The target is the anti-sigma F factor antagonist of Bacillota, with the sequence: MLLETEKVDNSLIVKIKGELDLLTAETFRNLVERAITAEKAQHLILDLEHVDFIDSSGLGVILGRYRRIREQGGNMAIVGVKPHVKRVLELAGILGIVKVYHQTEQALQEVN

The starting binder is an antibody Fv, made of a heavy and a light variable domain: VH: QVQLQQSDAELVKPGASVKISCKASGYDFKYFPMHWVKQKPEQGLEWIGYILPKRDEIKYNEKFKGKATLTADKSSSTAYMQLNSLTSEDSAVYFCKMEATQYWGQGTTLTVSS VL: DIVMTQSQKFMSTSLGNRVSVTCKASQNIDEFLAWFQQKPGQSPKTLIYSADFRYSGVPDRFTGSGSGTDFTLTINNVQSEDLAEYFCQQFYGGTWTFGGGTKLEIK

Predicted starting complex, target first:
């Protein structure tokens, strides 16, 4: 699993390459938390363009990042999700609390 | 609407094998892990394992290796669990469960009777 | 294996009361815990995911709390339809393990 981060204004954009599953969930949590703290980001945008699979552990850490961002008054969005991954998020109920956008530019506007 | 429809109750003799099915509808079957869970009367639940049909990925609880065999047929959107060398300890209700969602099958009661 | 312990096998209450069902993990599982409800003669239904996330269609009188090793499912304003068995389940350790269940009885 590879993570790339970019801060735009008060938002941290995290691009994930690989899978969000049992094997990667702890690493994802730690790297994202470190990046939020180091960049003093208020908002979080997850770019899932290169994610082909998310299991229950991956869903758990996404929800954990959502709680973390909401506790500091920020917003969270998802971009670039493949159709089958979006369906996983939908059936797990995550789309009721985190919105999905096609483009990072739109997500940046919506979280501010 | 997501539905998980399991095969009917089974009454079998010790030493036999049985194959329980779980037919999925309302979603793209191959992209979601399907778990199997055992529940004995007056007891809790035990996890048997899962199959991810897209990758033919299978994981077993060590307790059920050799007892259970998980398969899936993507063309019929059906998961299967075969139980071998049945004993009275295998008498239970067996559920299929779609990972990370609220959806469970209705259960299949297996009775192993001498 | 991560052992999930529900220390109370039975609980009895009256309509309108608040009850708390507890679950303890043998090691830290962060927030990777779910709660299931099983009504008599029915299949289980997942109520709470990731410790405190309530699925759509689950009444808001059900709340989950806790992290690490100690978790609680709280049912406020208990209704007659809440007569069921409640189980916790961890998904942290690469396998699933379940608590032994807590049966809620309504007086």

Residues are numbered sequentially along each chain shown, rather than by an antibody convention. All structures and outcomes described here are computational predictions, and none comes from an assay.

The site is largely helical. At its center, target S56 lies beside a nonpolar surface formed by L59, L63, V88, L91, A92 and I97. Around this the target presents the basic side chains R29, R67 and R87, and a group of loop residues that includes the acidic E19, D21, D52 and D55 and the hydrophobic L22 and F53. In the starting model, the heavy chain covers the target helix from H84 to L91 and reaches target E19 and F53 with CDR-H2. The light chain lies along the target helix from S56 to R67, and both chains meet at target S56. Each design below is made from the working design, the best found up to that point, and is compared with it.

The first design combines heavy Y31N with light Y92F and is predicted to be deleterious. Heavy Y31, in CDR-H1, rests against target H84, and the asparagine keeps that contact with a smaller, nonaromatic side chain. Light 92, in CDR-L3, makes no consistent contact with the target either with or without its hydroxyl. The loss of a ring beside the histidine is a plausible cost, but the effects of the swaps cannot be separated, and neither is kept.

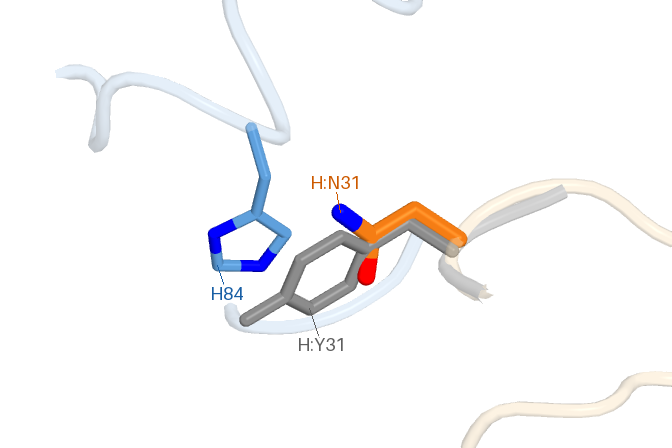
Heavy Y31N beside target H84, with the old side chain in gray, the new one in orange and the target's residues in blue. These views use one predicted model apiece and draw its polar contacts as dashes; only those that persist from model to model count as bonds in the text.

Light G93N comes out ahead in the prediction. The glycine, in CDR-L3, has no persistent contact with the target, whereas the asparagine just grazes target L22. So slight a contact hardly explains the gain, and the cause remains uncertain. The swap enters the working design.

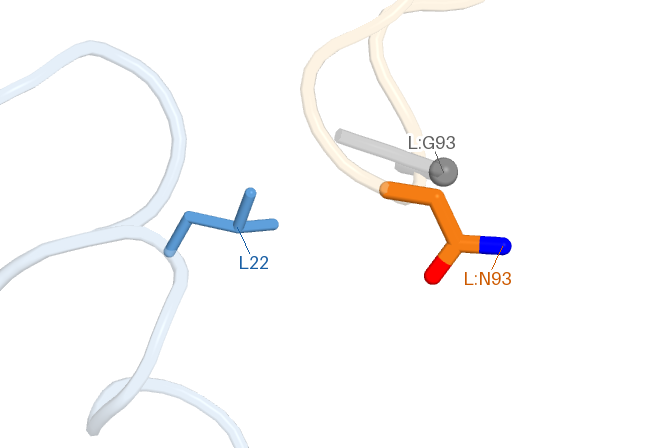
Light G93N near target L22.

With heavy T101E, the design ranks far worse. The CDR-H3 threonine sits against target L91, and once it becomes glutamate the complex can no longer be placed with confidence, so there are no new contacts to interpret. A likely reason is that a longer, charged side chain is poorly accommodated against a leucine, where it would shed water without finding a compensating charge. The threonine stays.

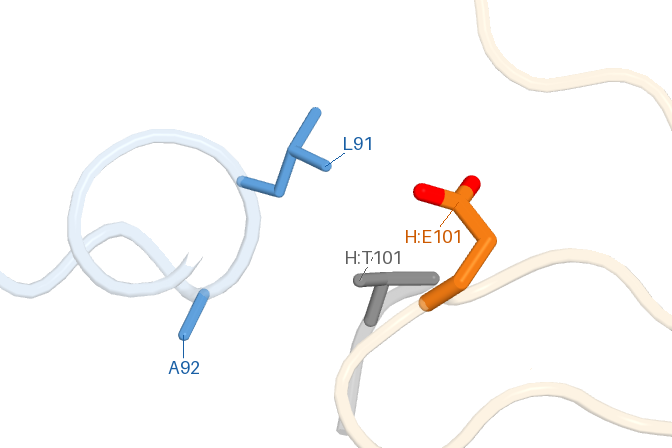
Heavy T101E with target L91 and A92.

The pair light F53L and light G94E also falls far behind in the prediction. Light F53, in CDR-L2, lies against target L63, Y66, R67 and I97, and leucine retains only L63 and I97. In CDR-L3, the glutamate presses against target L22, which the glycine only brushed. The design thus gives up an aromatic ring, places a charge beside a hydrophobic residue and removes the backbone freedom of a glycine. Any of these could contribute, and both swaps are discarded.

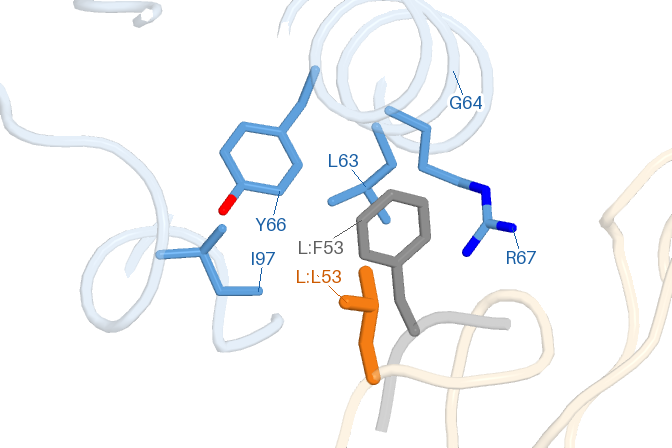
Light F53L with target L63, G64, Y66, R67 and I97.

Light F53W, made alone, is predicted to be deleterious. Although larger than phenylalanine, tryptophan shows the same reduced set of contacts as leucine, keeping target L63 and I97 but losing Y66 and R67. This suggests that the position depends on shape as well as hydrophobicity, with a phenyl ring fitting the surface better than an indole. The working design keeps light F53.

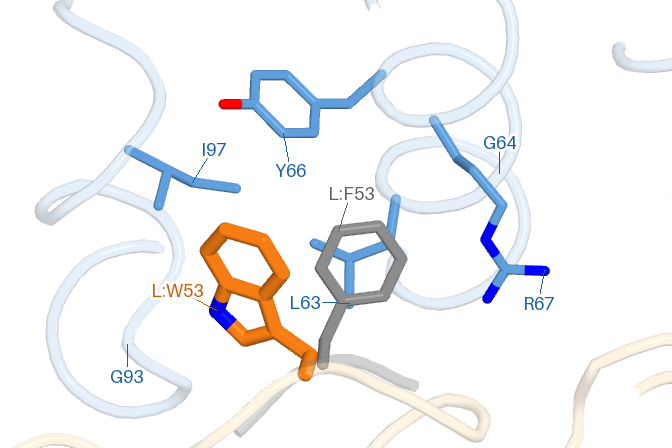
Light F53W with target L63, G64, Y66, R67, G93 and I97.

Heavy F32H is predicted to be neutral. The CDR-H1 phenylalanine touches target V88 and L91, while the smaller, more polar histidine touches only V88. Contacts of heavy V2 with target L91 and of light Y49 with target L59 also disappear. These losses do not account for the unchanged outcome, though they imply some slack in the nonpolar packing. With no gain, the swap is not adopted.

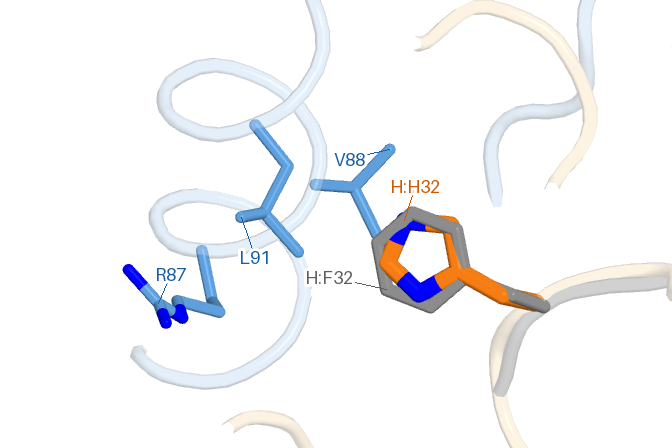
Heavy F32H with target R87, V88 and L91.

The design carrying heavy R55P ranks far worse. The arginine, in CDR-H2, forms a salt bridge with target E19, and with proline the prediction yields no reliable arrangement of the complex. Proline removes the positive charge facing an acidic loop and also restricts the backbone, so the damage may come from the lost ion pair, a distorted CDR-H2 or both. The arginine is retained.

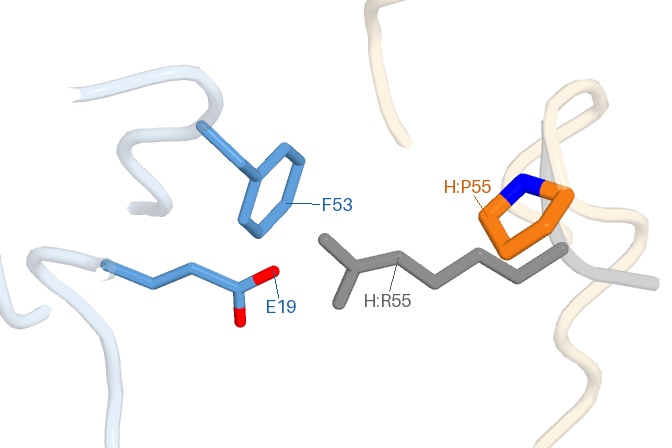
Heavy R55P with target E19 and F53.

Together, heavy P53A and heavy A100S are predicted to be beneficial. Heavy 53, in CDR-H2, has no lasting target contact as either proline or alanine. In CDR-H3, heavy A100 simply rests against target S56, whereas the serine hydrogen-bonds to its backbone, adding polarity with little extra bulk. Elsewhere, heavy R55 gains a salt bridge with target D21, and light F32 loses contact with target V61. The new hydrogen bond may help, as may a CDR-H2 loop freed from proline, but neither swap is tested alone. Both pass into the working design.

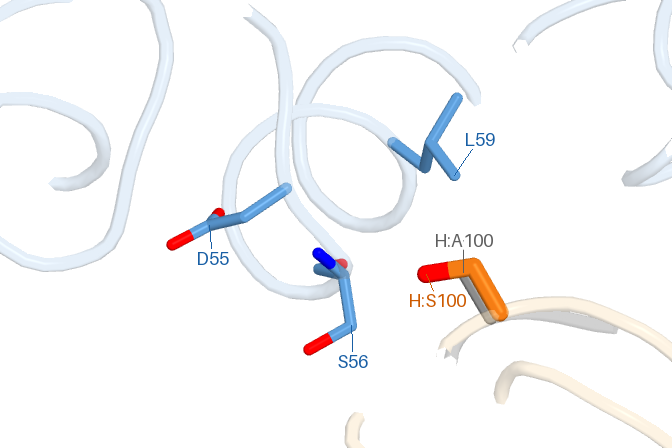
Heavy A100S with target D55, S56 and L59.

Heavy F32L with light E31D comes out behind in the prediction. Like histidine before it, leucine at heavy 32 keeps target V88 and loses L91. In CDR-L1, the shorter acid at light 31 trades a salt bridge with target R29 for one with R67, and light F32 regains target V61. Because histidine loses the same L91 contact without penalty, that loss alone is an unconvincing explanation. The absence of a ring or the shifted charge might matter, and the pair is set aside with the cause unresolved.

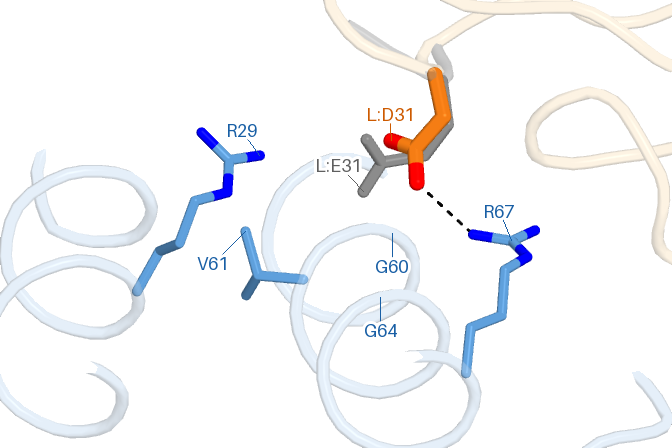
Light E31D with target R29, G60, V61, G64 and R67.

Heavy E99D leaves the ranking about where it was. The CDR-H3 glutamate hydrogen-bonds to target S56, including its backbone, but sits close to the like charge of target D55. Aspartate preserves the hydrogen bonding and avoids that close approach, while giving up the packing against S56. Light D30 gains packing against target R29, and light F32 against target S57 and V61. The gains and losses may roughly cancel, and the glutamate remains.

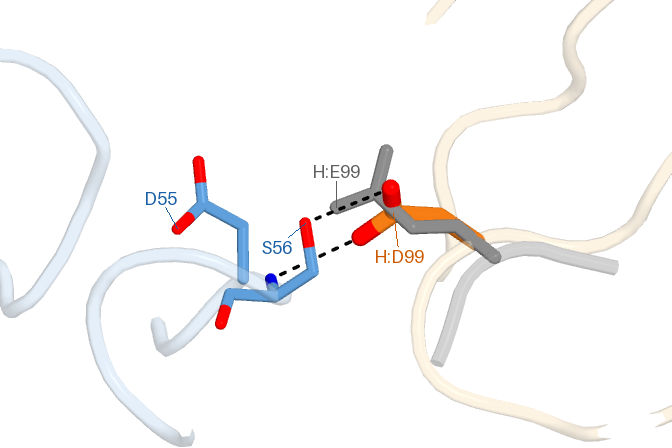
Heavy E99D with target D55 and S56.

Heavy K54Y ranks far better. The CDR-H2 lysine makes only a glancing contact with target D52, whereas the tyrosine hydrogen-bonds to target E19 and lies against target F53. Tyrosine appears well matched to a surface where an acid adjoins an aromatic residue, since its hydroxyl can engage the carboxylate while its ring covers nonpolar area. The lysine's positive charge, though complementary to this region overall, seems to have been poorly placed. The tyrosine joins the working design.

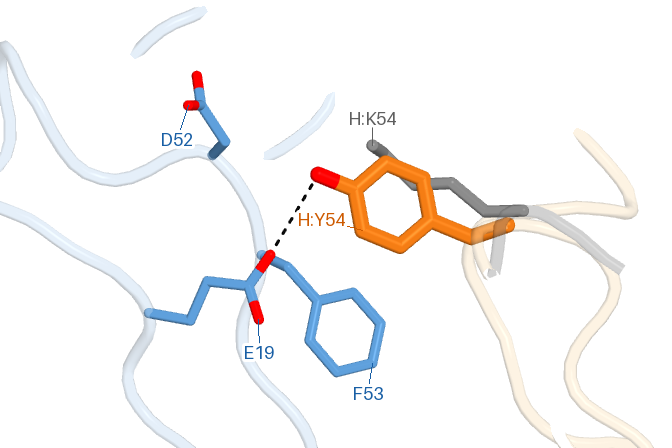
Heavy K54Y with target E19, D52 and F53.

For light Y49N, the predicted effect is neutral. This framework tyrosine hydrogen-bonds to the backbone of target S56 and covers target L59 and L63, while asparagine only skims L63. Light S50 also loses a hydrogen bond to target R67. The contacts would suggest a penalty and do not explain its absence, showing that a well-connected residue need not be indispensable in the prediction. The swap is not carried forward.

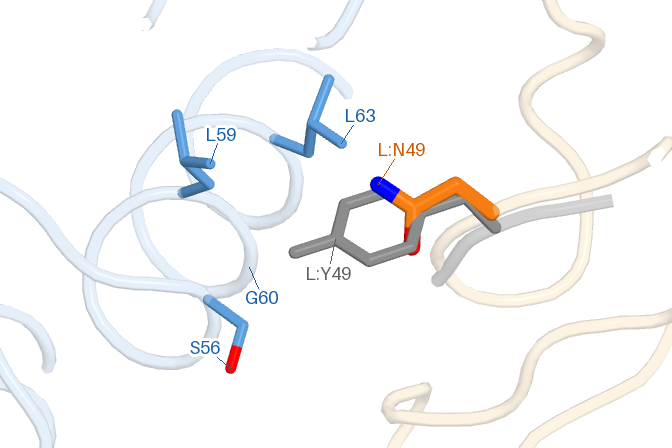
Light Y49N with target S56, L59, G60 and L63.

Light E31G ranks about level with the working design. By this stage the glutamate no longer pairs with target R29 and has only a marginal contact with target R67, as does the glycine that replaces it. Light F32 picks up a contact with target S57. An acid so loosely engaged probably contributes little, which would explain why it can be removed without evident cost or benefit. The working design is unchanged.

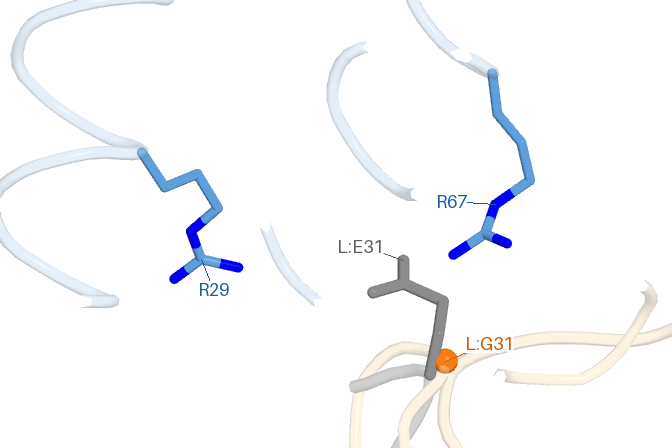
Light E31G with target R29 and R67.

The combination of light F91H and light N93G is predicted to be neutral. In CDR-L3, histidine makes only slight contact with target S56, against which the phenylalanine rested, and the restored glycine grazes target L22 much as the asparagine did. Light Y49 shifts its backbone hydrogen bond from target S56 to A92, which it now also lies against, and heavy Y27 loses target L91. The earlier advantage of asparagine may depend on context or be offset here by the histidine. Neither swap is kept.

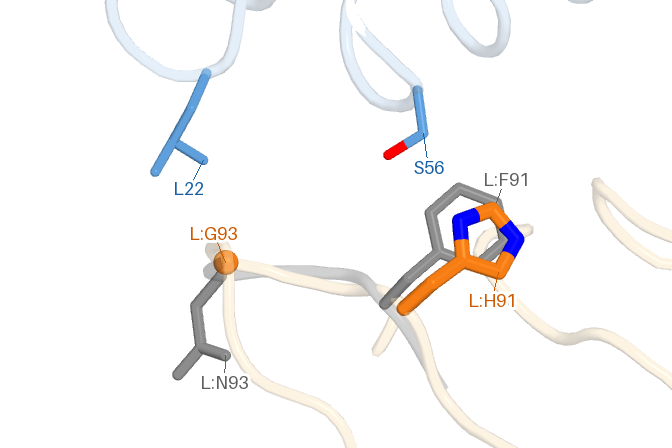
Light F91H and light N93G with target L22 and S56.

Light N93D likewise makes no clear difference to the prediction. Aspartate, similar in shape to asparagine, keeps the same faint contact with target L22, and light Y49 gains packing against target S56. The added charge is presumably tolerated because the position lies at the rim of the interface. The asparagine stays.

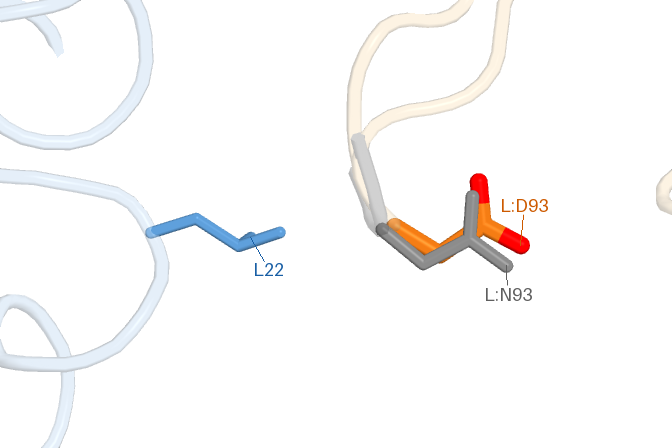
Light N93D near target L22.

The best design overall carries light G93N with heavy P53A, K54Y and A100S. It ranks far better than the starting Fv, and its interface is predicted with confidence. Its sequence is: VH: QVQLQQSDAELVKPGASVKISCKASGYDFKYFPMHWVKQKPEQGLEWIGYILAYRDEIKYNEKFKGKATLTADKSSSTAYMQLNSLTSEDSAVYFCKMESTQYWGQGTTLTVSS VL: DIVMTQSQKFMSTSLGNRVSVTCKASQNIDEFLAWFQQKPGQSPKTLIYSADFRYSGVPDRFTGSGSGTDFTLTINNVQSEDLAEYFCQQFYNGTWTFGGGTKLEIK

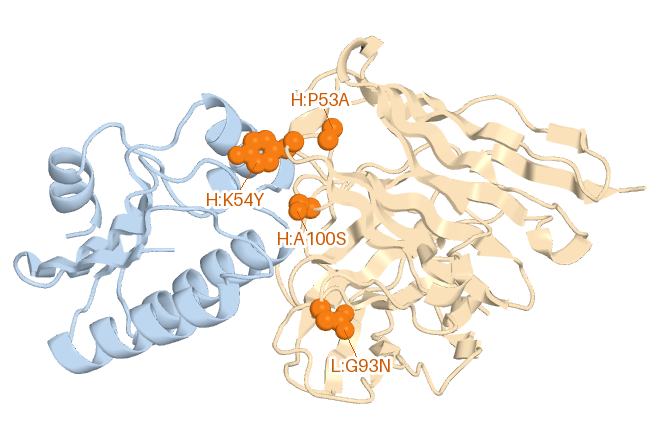
The final complex, with the target in pale blue, the binder in pale orange and the side chains that differ from the start as orange spheres.

Against this target, the predictions favor a CDR-H2 that answers both the acidic and the aromatic character of the loops, with tyrosine at heavy 54 engaging target E19 and F53, and arginine at heavy 55 pairing with target E19 and D21. At target S56 they are consistent with compact hydrogen-bonding side chains: either acid at heavy 99, and serine at heavy 100, whose benefit is seen only together with alanine at heavy 53. The nonpolar surface is best served by the small, uncharged threonine at heavy 101 against target L91 and by phenylalanine at light 53 against target L63 and I97. Light D30 and D52 supply salt bridges to target R29 and R67 in the final model, although neither is varied.

The predictions are more permissive at light 31, 49 and 93, and accept histidine at heavy 32. They argue against glutamate at heavy 101, proline at heavy 55 and tryptophan at light 53. On the less certain evidence of paired swaps, they also discourage replacing the rings at heavy 31, heavy 32 and light 53 with nonaromatic side chains, or placing glutamate at light 94 against target L22.